Mutational analysis of an antibody Fv designed against MTH_433

The target is the UPF0201 protein MTH_433 of Methanothermobacter thermautotrophicus.

Target sequence (residues cited without a prefix): MDKVKVEAPVRATEDPEKVGEAVLNVFPELEIEVEDDAVRGTGDSGSLRNLQEVLEKRRIRLTARNILKKHLRDNSTWFYINKQAALMNRVNVLEESISALGDILVEIESDDIMGLIDWLAPDVSVPEDVAD

Starting Fv (heavy chain H: and light chain L:, each numbered sequentially): VH: QVQLVQSGAEVKKPGASVKVSCKASGYTSTYASMHWVRQAPGQGLEWMGRIILNNGFTKYAPRLQDRVTMTRDTSTSTVYMELSSLRSEDTAVYYCARTDWFKRSKEEYWGQGTTVTVSS VL: DVVMTQSPLSLPVTLGQPASISCKSSQSLLFSVDIYLLNWFQQRPGQSPRRLIYEASKRDSGVPDRFSGSGSGTDFTLKISRVEAEDVGVYYCMQGFFGPYTFGQGTRLEIK

Modelled complex:
């Protein structure tokens, strides 16, 4: 059973709805709960569909894959998404939280975690001359 | 105040389809989910699925996913739930419930329910 | 699917006395430290359900403080400190962590 957990802090100077928008820009299929101090969401692997498409389109999947594998532990892994970039509808995958206002934590658990990683951020050594 | 008003009761024959509407009035934000929950006579509650209002993405209970479709019309603040290939065990009261993602006041809103009777 | 098991299924209570309803999930509902995705609902006779408690212990807006939720992991409890006549109805727990979302069987609270 695949489980995706997303959490982003809401600082006192931030609008909780805008933090919610940042999360939804990356994870539009995620149902979220917006509170004064955090935005939280859960889902299955389908919640990662938009992220998977963005990683492929933006040609950043190798960087994302390296982070996912570095944080791999048993059946789970985790990474961050830059919260401010997400509000501007840009995906910036981070190994650690770096922003003063915090970043979006994504935790993934799967009985086939390597299969999920391969789907989300494939190690594609496809020659440049292959049409796709 | 947000209020959810559902369409009226329906009587259907086995094999038919039913489409129940749920219209939101008052303040409505698209940062919300609309859930559908049904209750067969004398039984408990069964979650059927939900639709995210700002983008229309759906998630359905696996038992029903081949027969249920949820849609929204943002211009009228209305959500629809359609259940096809009706059987007698689909006889139930169908509720819509709205979960807003705002945090100033924590509330969940429920429609009044729509009775669907499936009989030959 | 995550199975939610309530006990008791029938709960006769004397007015003014406390009531306690147990809910057990087949899997942990822990989201993060002290956040459990467990809800409690009340359905009065002839009415739509109403959420009372979210995140195991937080009361919804307008819910009287005689209602409280507690628990962790897989074991949760709804308590009513002093039962009033308007509390008659069926109470459901629901997990909102794993799809599909699932309800307990319900606990019918009656005034004896």
């Amino acid at each position: 059973m695949d489980k995706v957990k997303v959490e982003a802090p809401v600082r006192a100077t931030e609008d909780p709805e805008k933090v919610g928008e940042a999360v939804l820009n990356v994870f539009p299929e995620l149902e979220i709960e917006v509170e004064d101090d955090a935005v939280r969401g859960t889902g299955d692997s389908g919640s990662l569909r938009n992220l998977q498409e963005v990683l492929e389109k933006r040609r950043i999947r190798l960087t994302a894959r390296n982070i996912l594998k570095k944080h791999l532990r048993d059946n789970s892994t985790w990474f961050y998404i830059n919260k401010q970039a997400a509000l501007m509808n840009r995906v910036n995958v981070l190994e650690e939280s770096i922003s003063a206002l915090g970043d979006i934590l994504v935790e993934i658990e799967s009985d086939d975690i390597m299969g999920l990683i391969d789907w989300l951020a494939p190690d594609v050594s496809v020659p440049e001359d292959v049409a796709d | 105040q947000v209020q959810l008003v559902q369409s009226g009761a329906e009587v259907k024959k086995p094999g038919a389809s039913v489409k129940v509407s749920c219209k939101a009035s008052g303040y409505t934000s698209t940062y919300a989910s609309m859930h559908w929950v049904r209750q067969a006579p004398g039984q408990g509650l069964e979650w059927m699925g939900r639709i995210i209002l700002n983008n229309g993405f759906t998630k359905y209970a696996p038992r029903l996913q081949d027969r249920v479709t949820m849609t929204r019309d943002t211009s009228t603040s209305t959500v629809y739930m359609e259940l096809s290939s009706l059987r007698s065990e689909d006889t139930a009261v169908y509720y819509c419930a709205r979960t807003d993602w705002f945090k100033r006041s924590k509330e969940e809103y429920w429609g009044q329910g729509t009775t669907v009777t499936v009989s030959s | 699917d995550v199975v939610m098991t309530q006990s008791p299924l029938s709960l006769p209570v004397t007015l003014g006395q406390p009531a306690s309803i147990s809910c057990k999930s087949s899997q942990s509902l822990l989201f993060s430290v002290d956040i459990y995705l467990l809800n409690w609902f009340q359905q009065r006779p002839g009415q739509s359900p109403r959420r009372l408690i979210y995140e195991a212990s937080k009361r919804d807006s307008g819910v009287p403080d005689r209602f409280s939720g507690s628990g962790s992991g897989t074991d949760f409890t709804l308590k009513i400190s002093r039962v009033e006549a308007e509390d008659v109805g069926v109470y459901y727990c629901m997990q909102g962590f794993f799809g599909p979302y699932t309800f307990g069987q319900g606990t019918r609270l009656e005034i004896k």

All structures are modeled, and the effects on binding estimated from them have not been tested experimentally.

1. Together, the mutations H:Lys103 to Asn and L:Phe97 to Ser severely compromise predicted affinity. In the starting design, H:Lys103 rests against Glu35, while L:Phe97 covers Lys3, Lys5 and Thr42. The mutant cannot be placed reliably on the target, so its contacts are unknown, although serine is presumably too small to replace the ring. The starting design remains the current lead.

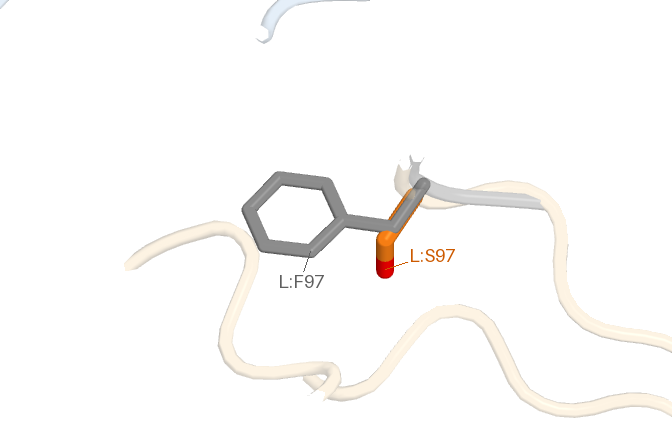
L:Phe97 to Ser, with the old binder superposed on the new pose, the old side chain gray and the new orange; target residues, elsewhere blue, are too distant to appear. Throughout, dashed lines are the polar contacts of just the one model drawn; only those that persist from model to model count as bonds in the text.

2. Relative to the current lead, a design combining H:Lys103 to Asn with L:Phe98 to Tyr is expected to bind about equally well. The asparagine gives up Glu35, and the tyrosine keeps Lys3 but not Met1. Tolerance of H:Asn103 here suggests that losing L:Phe97 is the damaging change in design 1. The lead is unchanged.

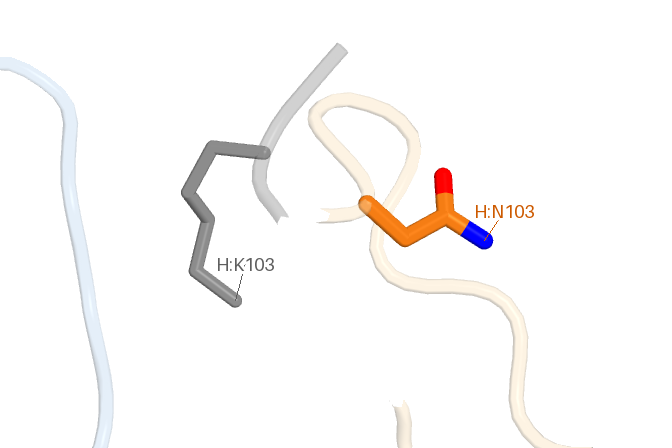
H:Lys103 to Asn, with the old binder superposed on the new pose and no target residue within range.

3. Modeling indicates that H:Trp101 to Ile, L:Phe98 to Tyr and L:Gly99 to Tyr jointly strengthen the interface. The tryptophan touches Leu24, Glu31 and Ile32 and hydrogen-bonds to the target backbone, whereas isoleucine retains only the packing against Ile32. L:Tyr98 lies on Met1 and Lys3 as the phenylalanine does, and L:Tyr99 reaches Asp44 from a previously unengaged position. This added surface may outweigh the losses, but the contributions cannot be separated. All three mutations are carried forward.

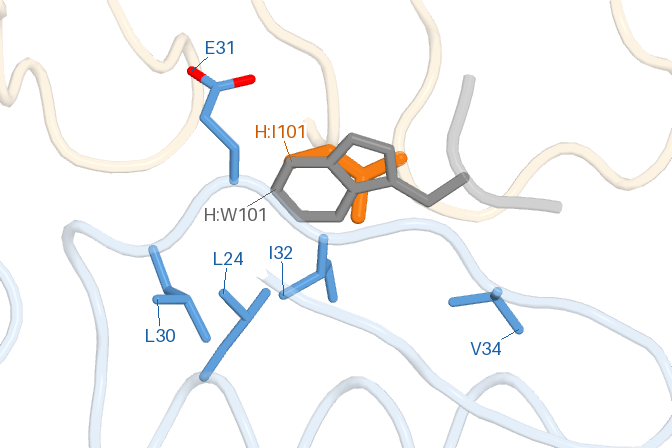
H:Trp101 to Ile, with target residues Leu24, Glu31, Ile32 and Val34.

4. For the design with H:Phe102 to Leu and L:Phe97 to Leu, computed binding strength falls. H:Leu102 keeps Gly20 but exchanges Glu17 and Val34 for Leu24. L:Leu97 holds Lys3 yet no longer reaches Lys5 or Thr42. A flat ring may span these strand residues better than a branched side chain, although either mutation could be responsible. Neither is kept.

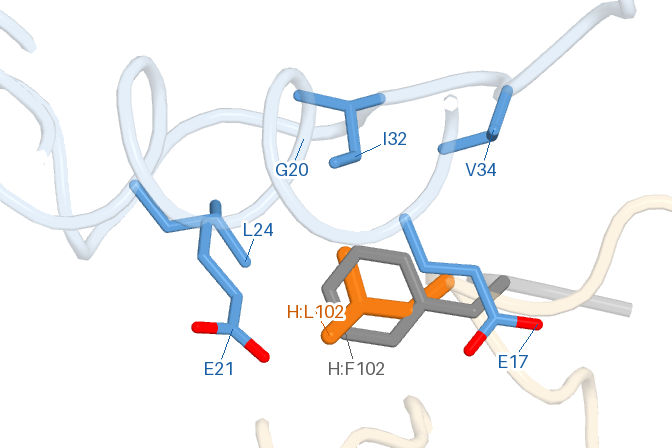
H:Phe102 to Leu, with target residues Glu17, Gly20, Leu24 and Val34.

5. With H:Phe57 to Tyr and L:Phe31 to Asp, the predicted verdict is much weaker binding. In the current lead, H:Phe57 sits against Pro28 and Glu29, and L:Phe31 lies across Lys5, Arg40 and Thr42. No dependable arrangement emerges for the mutant complex. Replacing a broad ring with a short carboxylate seems the more disruptive change, but the pairing leaves this unproven. Both mutations are dropped.

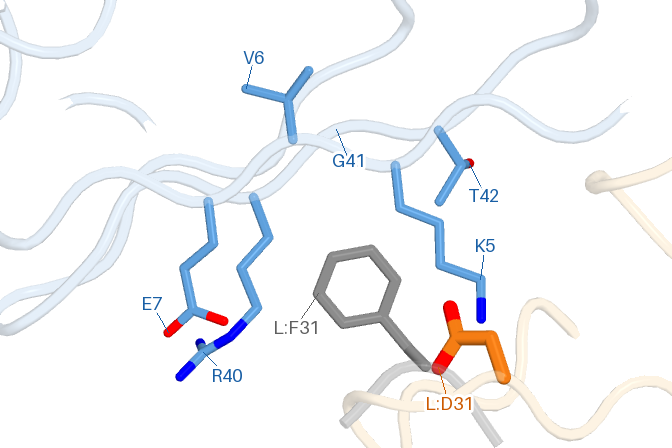
L:Phe31 to Asp, with target residues Lys5, Glu7, Arg40 and Thr42.

6. The combination of H:Thr99 to Arg and L:Leu37 to Tyr is predicted to strengthen binding. The threonine in CDR-H3 has no stable partner, whereas arginine forms salt bridges with Glu31 and Glu33, its length and positive charge suiting this acidic strand. In CDR-L1, tyrosine settles against Thr42, which leucine only grazes. Either may contribute, and both enter the current lead.

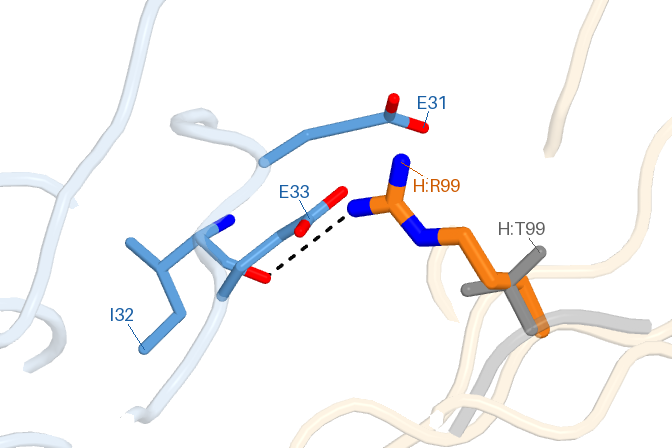
H:Thr99 to Arg, with target residues Glu31, Ile32 and Glu33.

7. The H:Ser33 to Ile mutation boosts predicted affinity. In CDR-H1, the serine's marginal contact with Glu31 gives way to packing by isoleucine. Glu31 also gains a hydrogen bond from L:Tyr99 and packing from L:Tyr101, while losing its hydrogen bond to H:His35 and its salt bridge to H:Arg99. A close fit around this glutamate thus appears to repay the lost polar contacts. This design becomes the current lead.

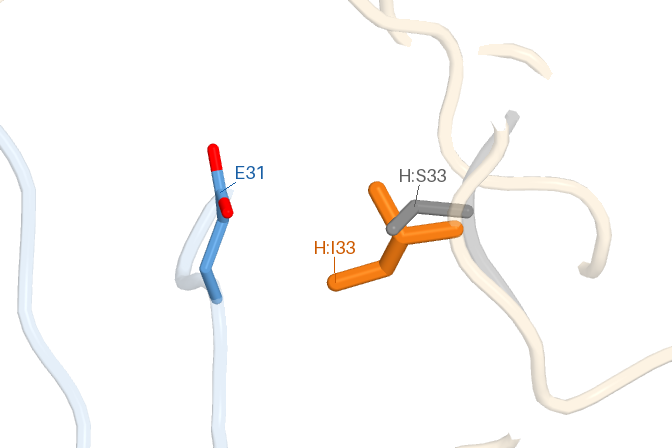
H:Ser33 to Ile, with target residue Glu31.

8. Compared with the current lead, L:Phe31 to Glu is expected to bind less well. Glutamate merely brushes Lys5, giving up the ring's packing against Lys5, Arg40 and Thr42 and the backbone hydrogen bond to Lys5. New salt bridges elsewhere do not compensate. Despite its basic residues, this patch seems to prefer a ring lying along their hydrocarbon stems to an opposite charge, consistent with design 5. The phenylalanine stays.

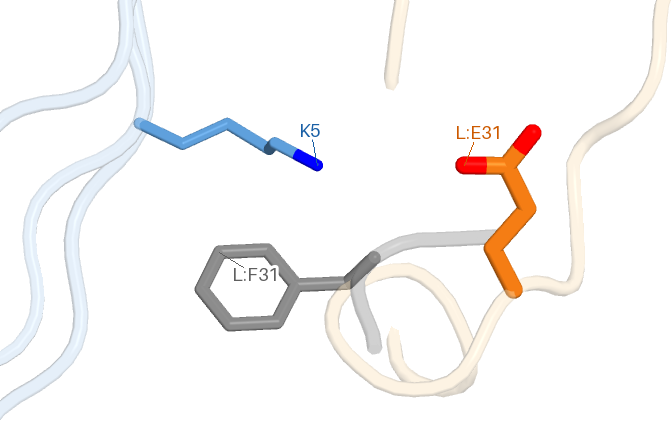
L:Phe31 to Glu beside target residue Lys5, with the old binder superposed on the new pose.

9. In the model, L:Leu30 to Glu leaves the strength of the interface about the same. Both side chains make only glancing contact with Lys5, so this CDR-L1 position probably contributes little, unlike its neighbor L:Phe31. The mutation is not adopted.

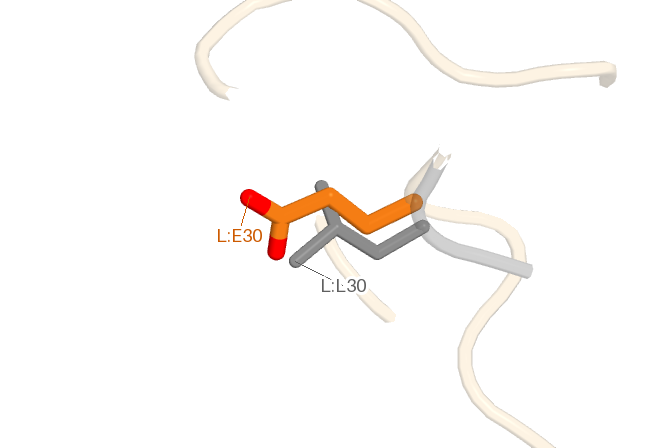
L:Leu30 to Glu, with no target residue near enough to be shown.

10. For the design with H:Arg50 to Tyr, H:Ile52 to His and H:Lys106 to Asn, predicted binding strength declines. In CDR-H2, tyrosine bonds to the target backbone but forfeits the arginine's salt bridge with Glu31, while histidine extends the Glu29 contact to Leu24 and Leu30. H:Asn106 loses the lysine's links to Glu33 and the Val34 backbone, and H:Arg99 also releases Glu33. Removing positive charge opposite an acidic strand plausibly costs more than the new contacts return. The current lead stands.

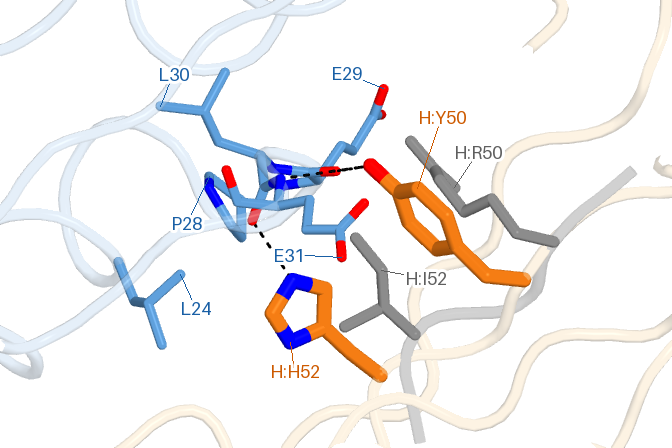
H:Arg50 to Tyr and H:Ile52 to His, with target residues Leu24, Glu29, Leu30 and Glu31.

11. For H:His35 to Val, the computed verdict is that binding holds steady. The histidine only skims Glu31 in the current lead, and valine makes no lasting contact, so there is apparently little to lose. H:Arg99 regains its salt bridge to Glu31 but loses its bond to the Ile32 backbone. The histidine is retained.

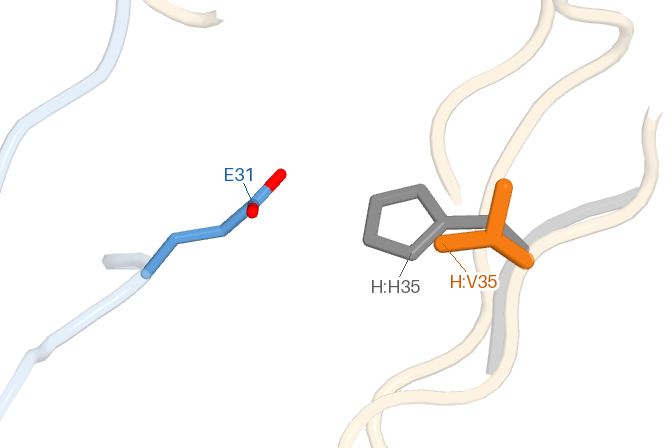
H:His35 to Val, with target residue Glu31.

12. H:Phe102 to Ser is predicted to leave binding essentially unchanged. The ring covers Val34 and the helical residues Glu17, Gly20 and Glu21, whereas serine scarcely reaches Glu17. H:Lys103 and H:Tyr31 pick up some packing, but the contacts do not fully explain this tolerance. The result points indirectly to L:Phe97 to Leu as the costlier mutation in design 4. The current lead is kept.

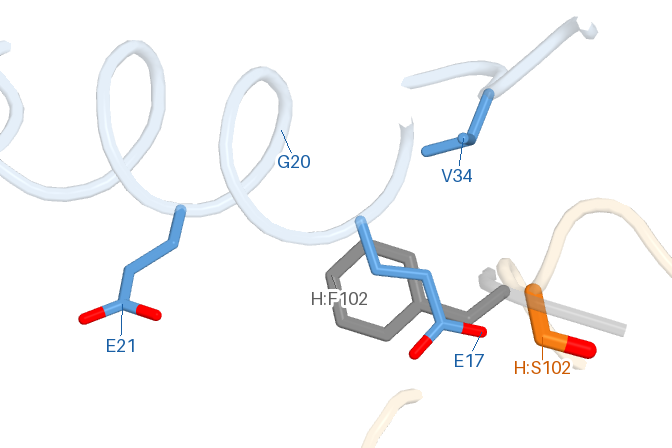
H:Phe102 to Ser, with target residues Glu17, Gly20, Glu21 and Val34.

13. According to the model, L:Phe31 to Tyr with L:Ile35 to Tyr weakens the interface. Both tyrosines preserve the earlier contacts, including those with Arg40, and L:Tyr31 adds a hydrogen bond to the Val6 backbone. However, H:Arg99 loses Glu33 and the Ile32 backbone, and H:Lys106 trades the Val34 backbone for Glu35. Extra bulk in CDR-L1 may therefore disturb the seating of CDR-H3. Neither mutation is carried forward.

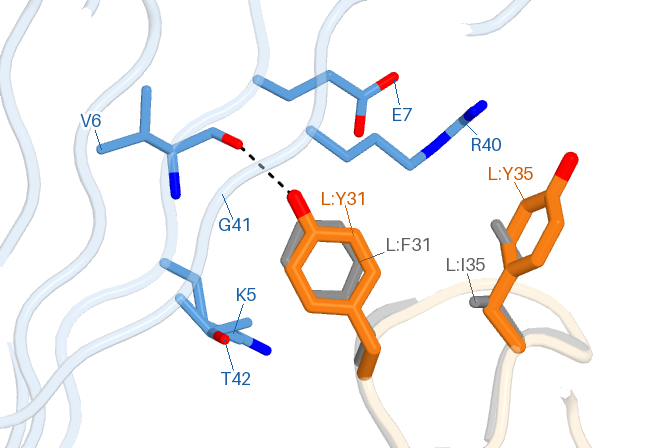
L:Phe31 to Tyr and L:Ile35 to Tyr, with target residues Lys5, Val6, Arg40 and Thr42.

14. The L:Ile35 to Trp mutation slightly compromises predicted affinity. Tryptophan keeps the isoleucine's contact with Arg40 and adds Glu35, yet the same CDR-H3 bonds disappear as in design 13. This recurrence suggests that a large ring here carries a cost elsewhere in the interface. The isoleucine stays.

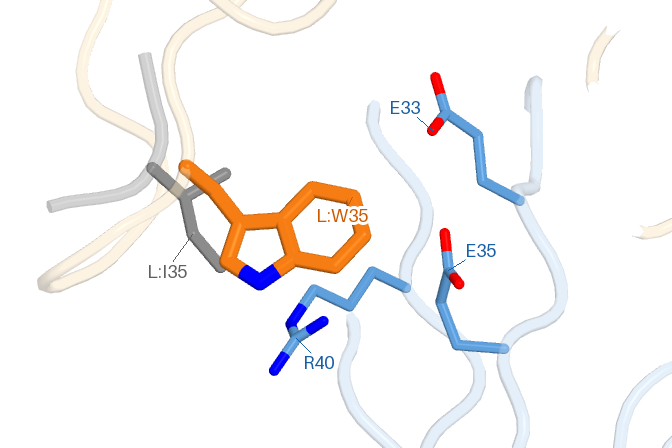
L:Ile35 to Trp, with target residues Glu33, Glu35 and Arg40.

Design 7 is the best overall, with a confidently modeled interface and predicted binding far stronger than at the start. It carries H:Ser33 to Ile, H:Thr99 to Arg, H:Trp101 to Ile, L:Leu37 to Tyr, L:Phe98 to Tyr and L:Gly99 to Tyr.

Final sequence: VH: QVQLVQSGAEVKKPGASVKVSCKASGYTSTYAIMHWVRQAPGQGLEWMGRIILNNGFTKYAPRLQDRVTMTRDTSTSTVYMELSSLRSEDTAVYYCARRDIFKRSKEEYWGQGTTVTVSS VL: DVVMTQSPLSLPVTLGQPASISCKSSQSLLFSVDIYYLNWFQQRPGQSPRRLIYEASKRDSGVPDRFSGSGSGTDFTLKISRVEAEDVGVYYCMQGFYYPYTFGQGTRLEIK

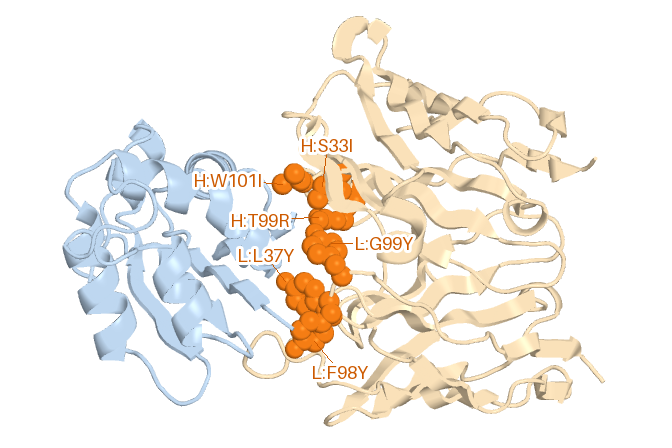
The final complex, with the target pale blue, the binder pale orange and side chains that differ from the start as orange spheres.

The predictions favor a binder that meets Glu31 and Glu33 with long, positively charged side chains, as H:Arg50, H:Arg99 and H:Lys106 do, and encloses Glu31 with hydrophobic H:Ile33 and hydrogen-bonding L:Tyr99 and L:Tyr101. Over Lys3, Lys5, Arg40 and Thr42, they favor the aromatic rings of L:Phe31, L:Phe97 and L:Tyr37. Of these preferences, only H:Ile33 and L:Phe31 rest on single mutations. H:His35, H:Phe102 and L:Leu30 tolerate the individual replacements tried. The changes to avoid, on this modeled evidence, are an acid in place of L:Phe31, a smaller residue at L:Phe97, a bulky ring at L:Ile35 and loss of positive charge opposite the acidic strand.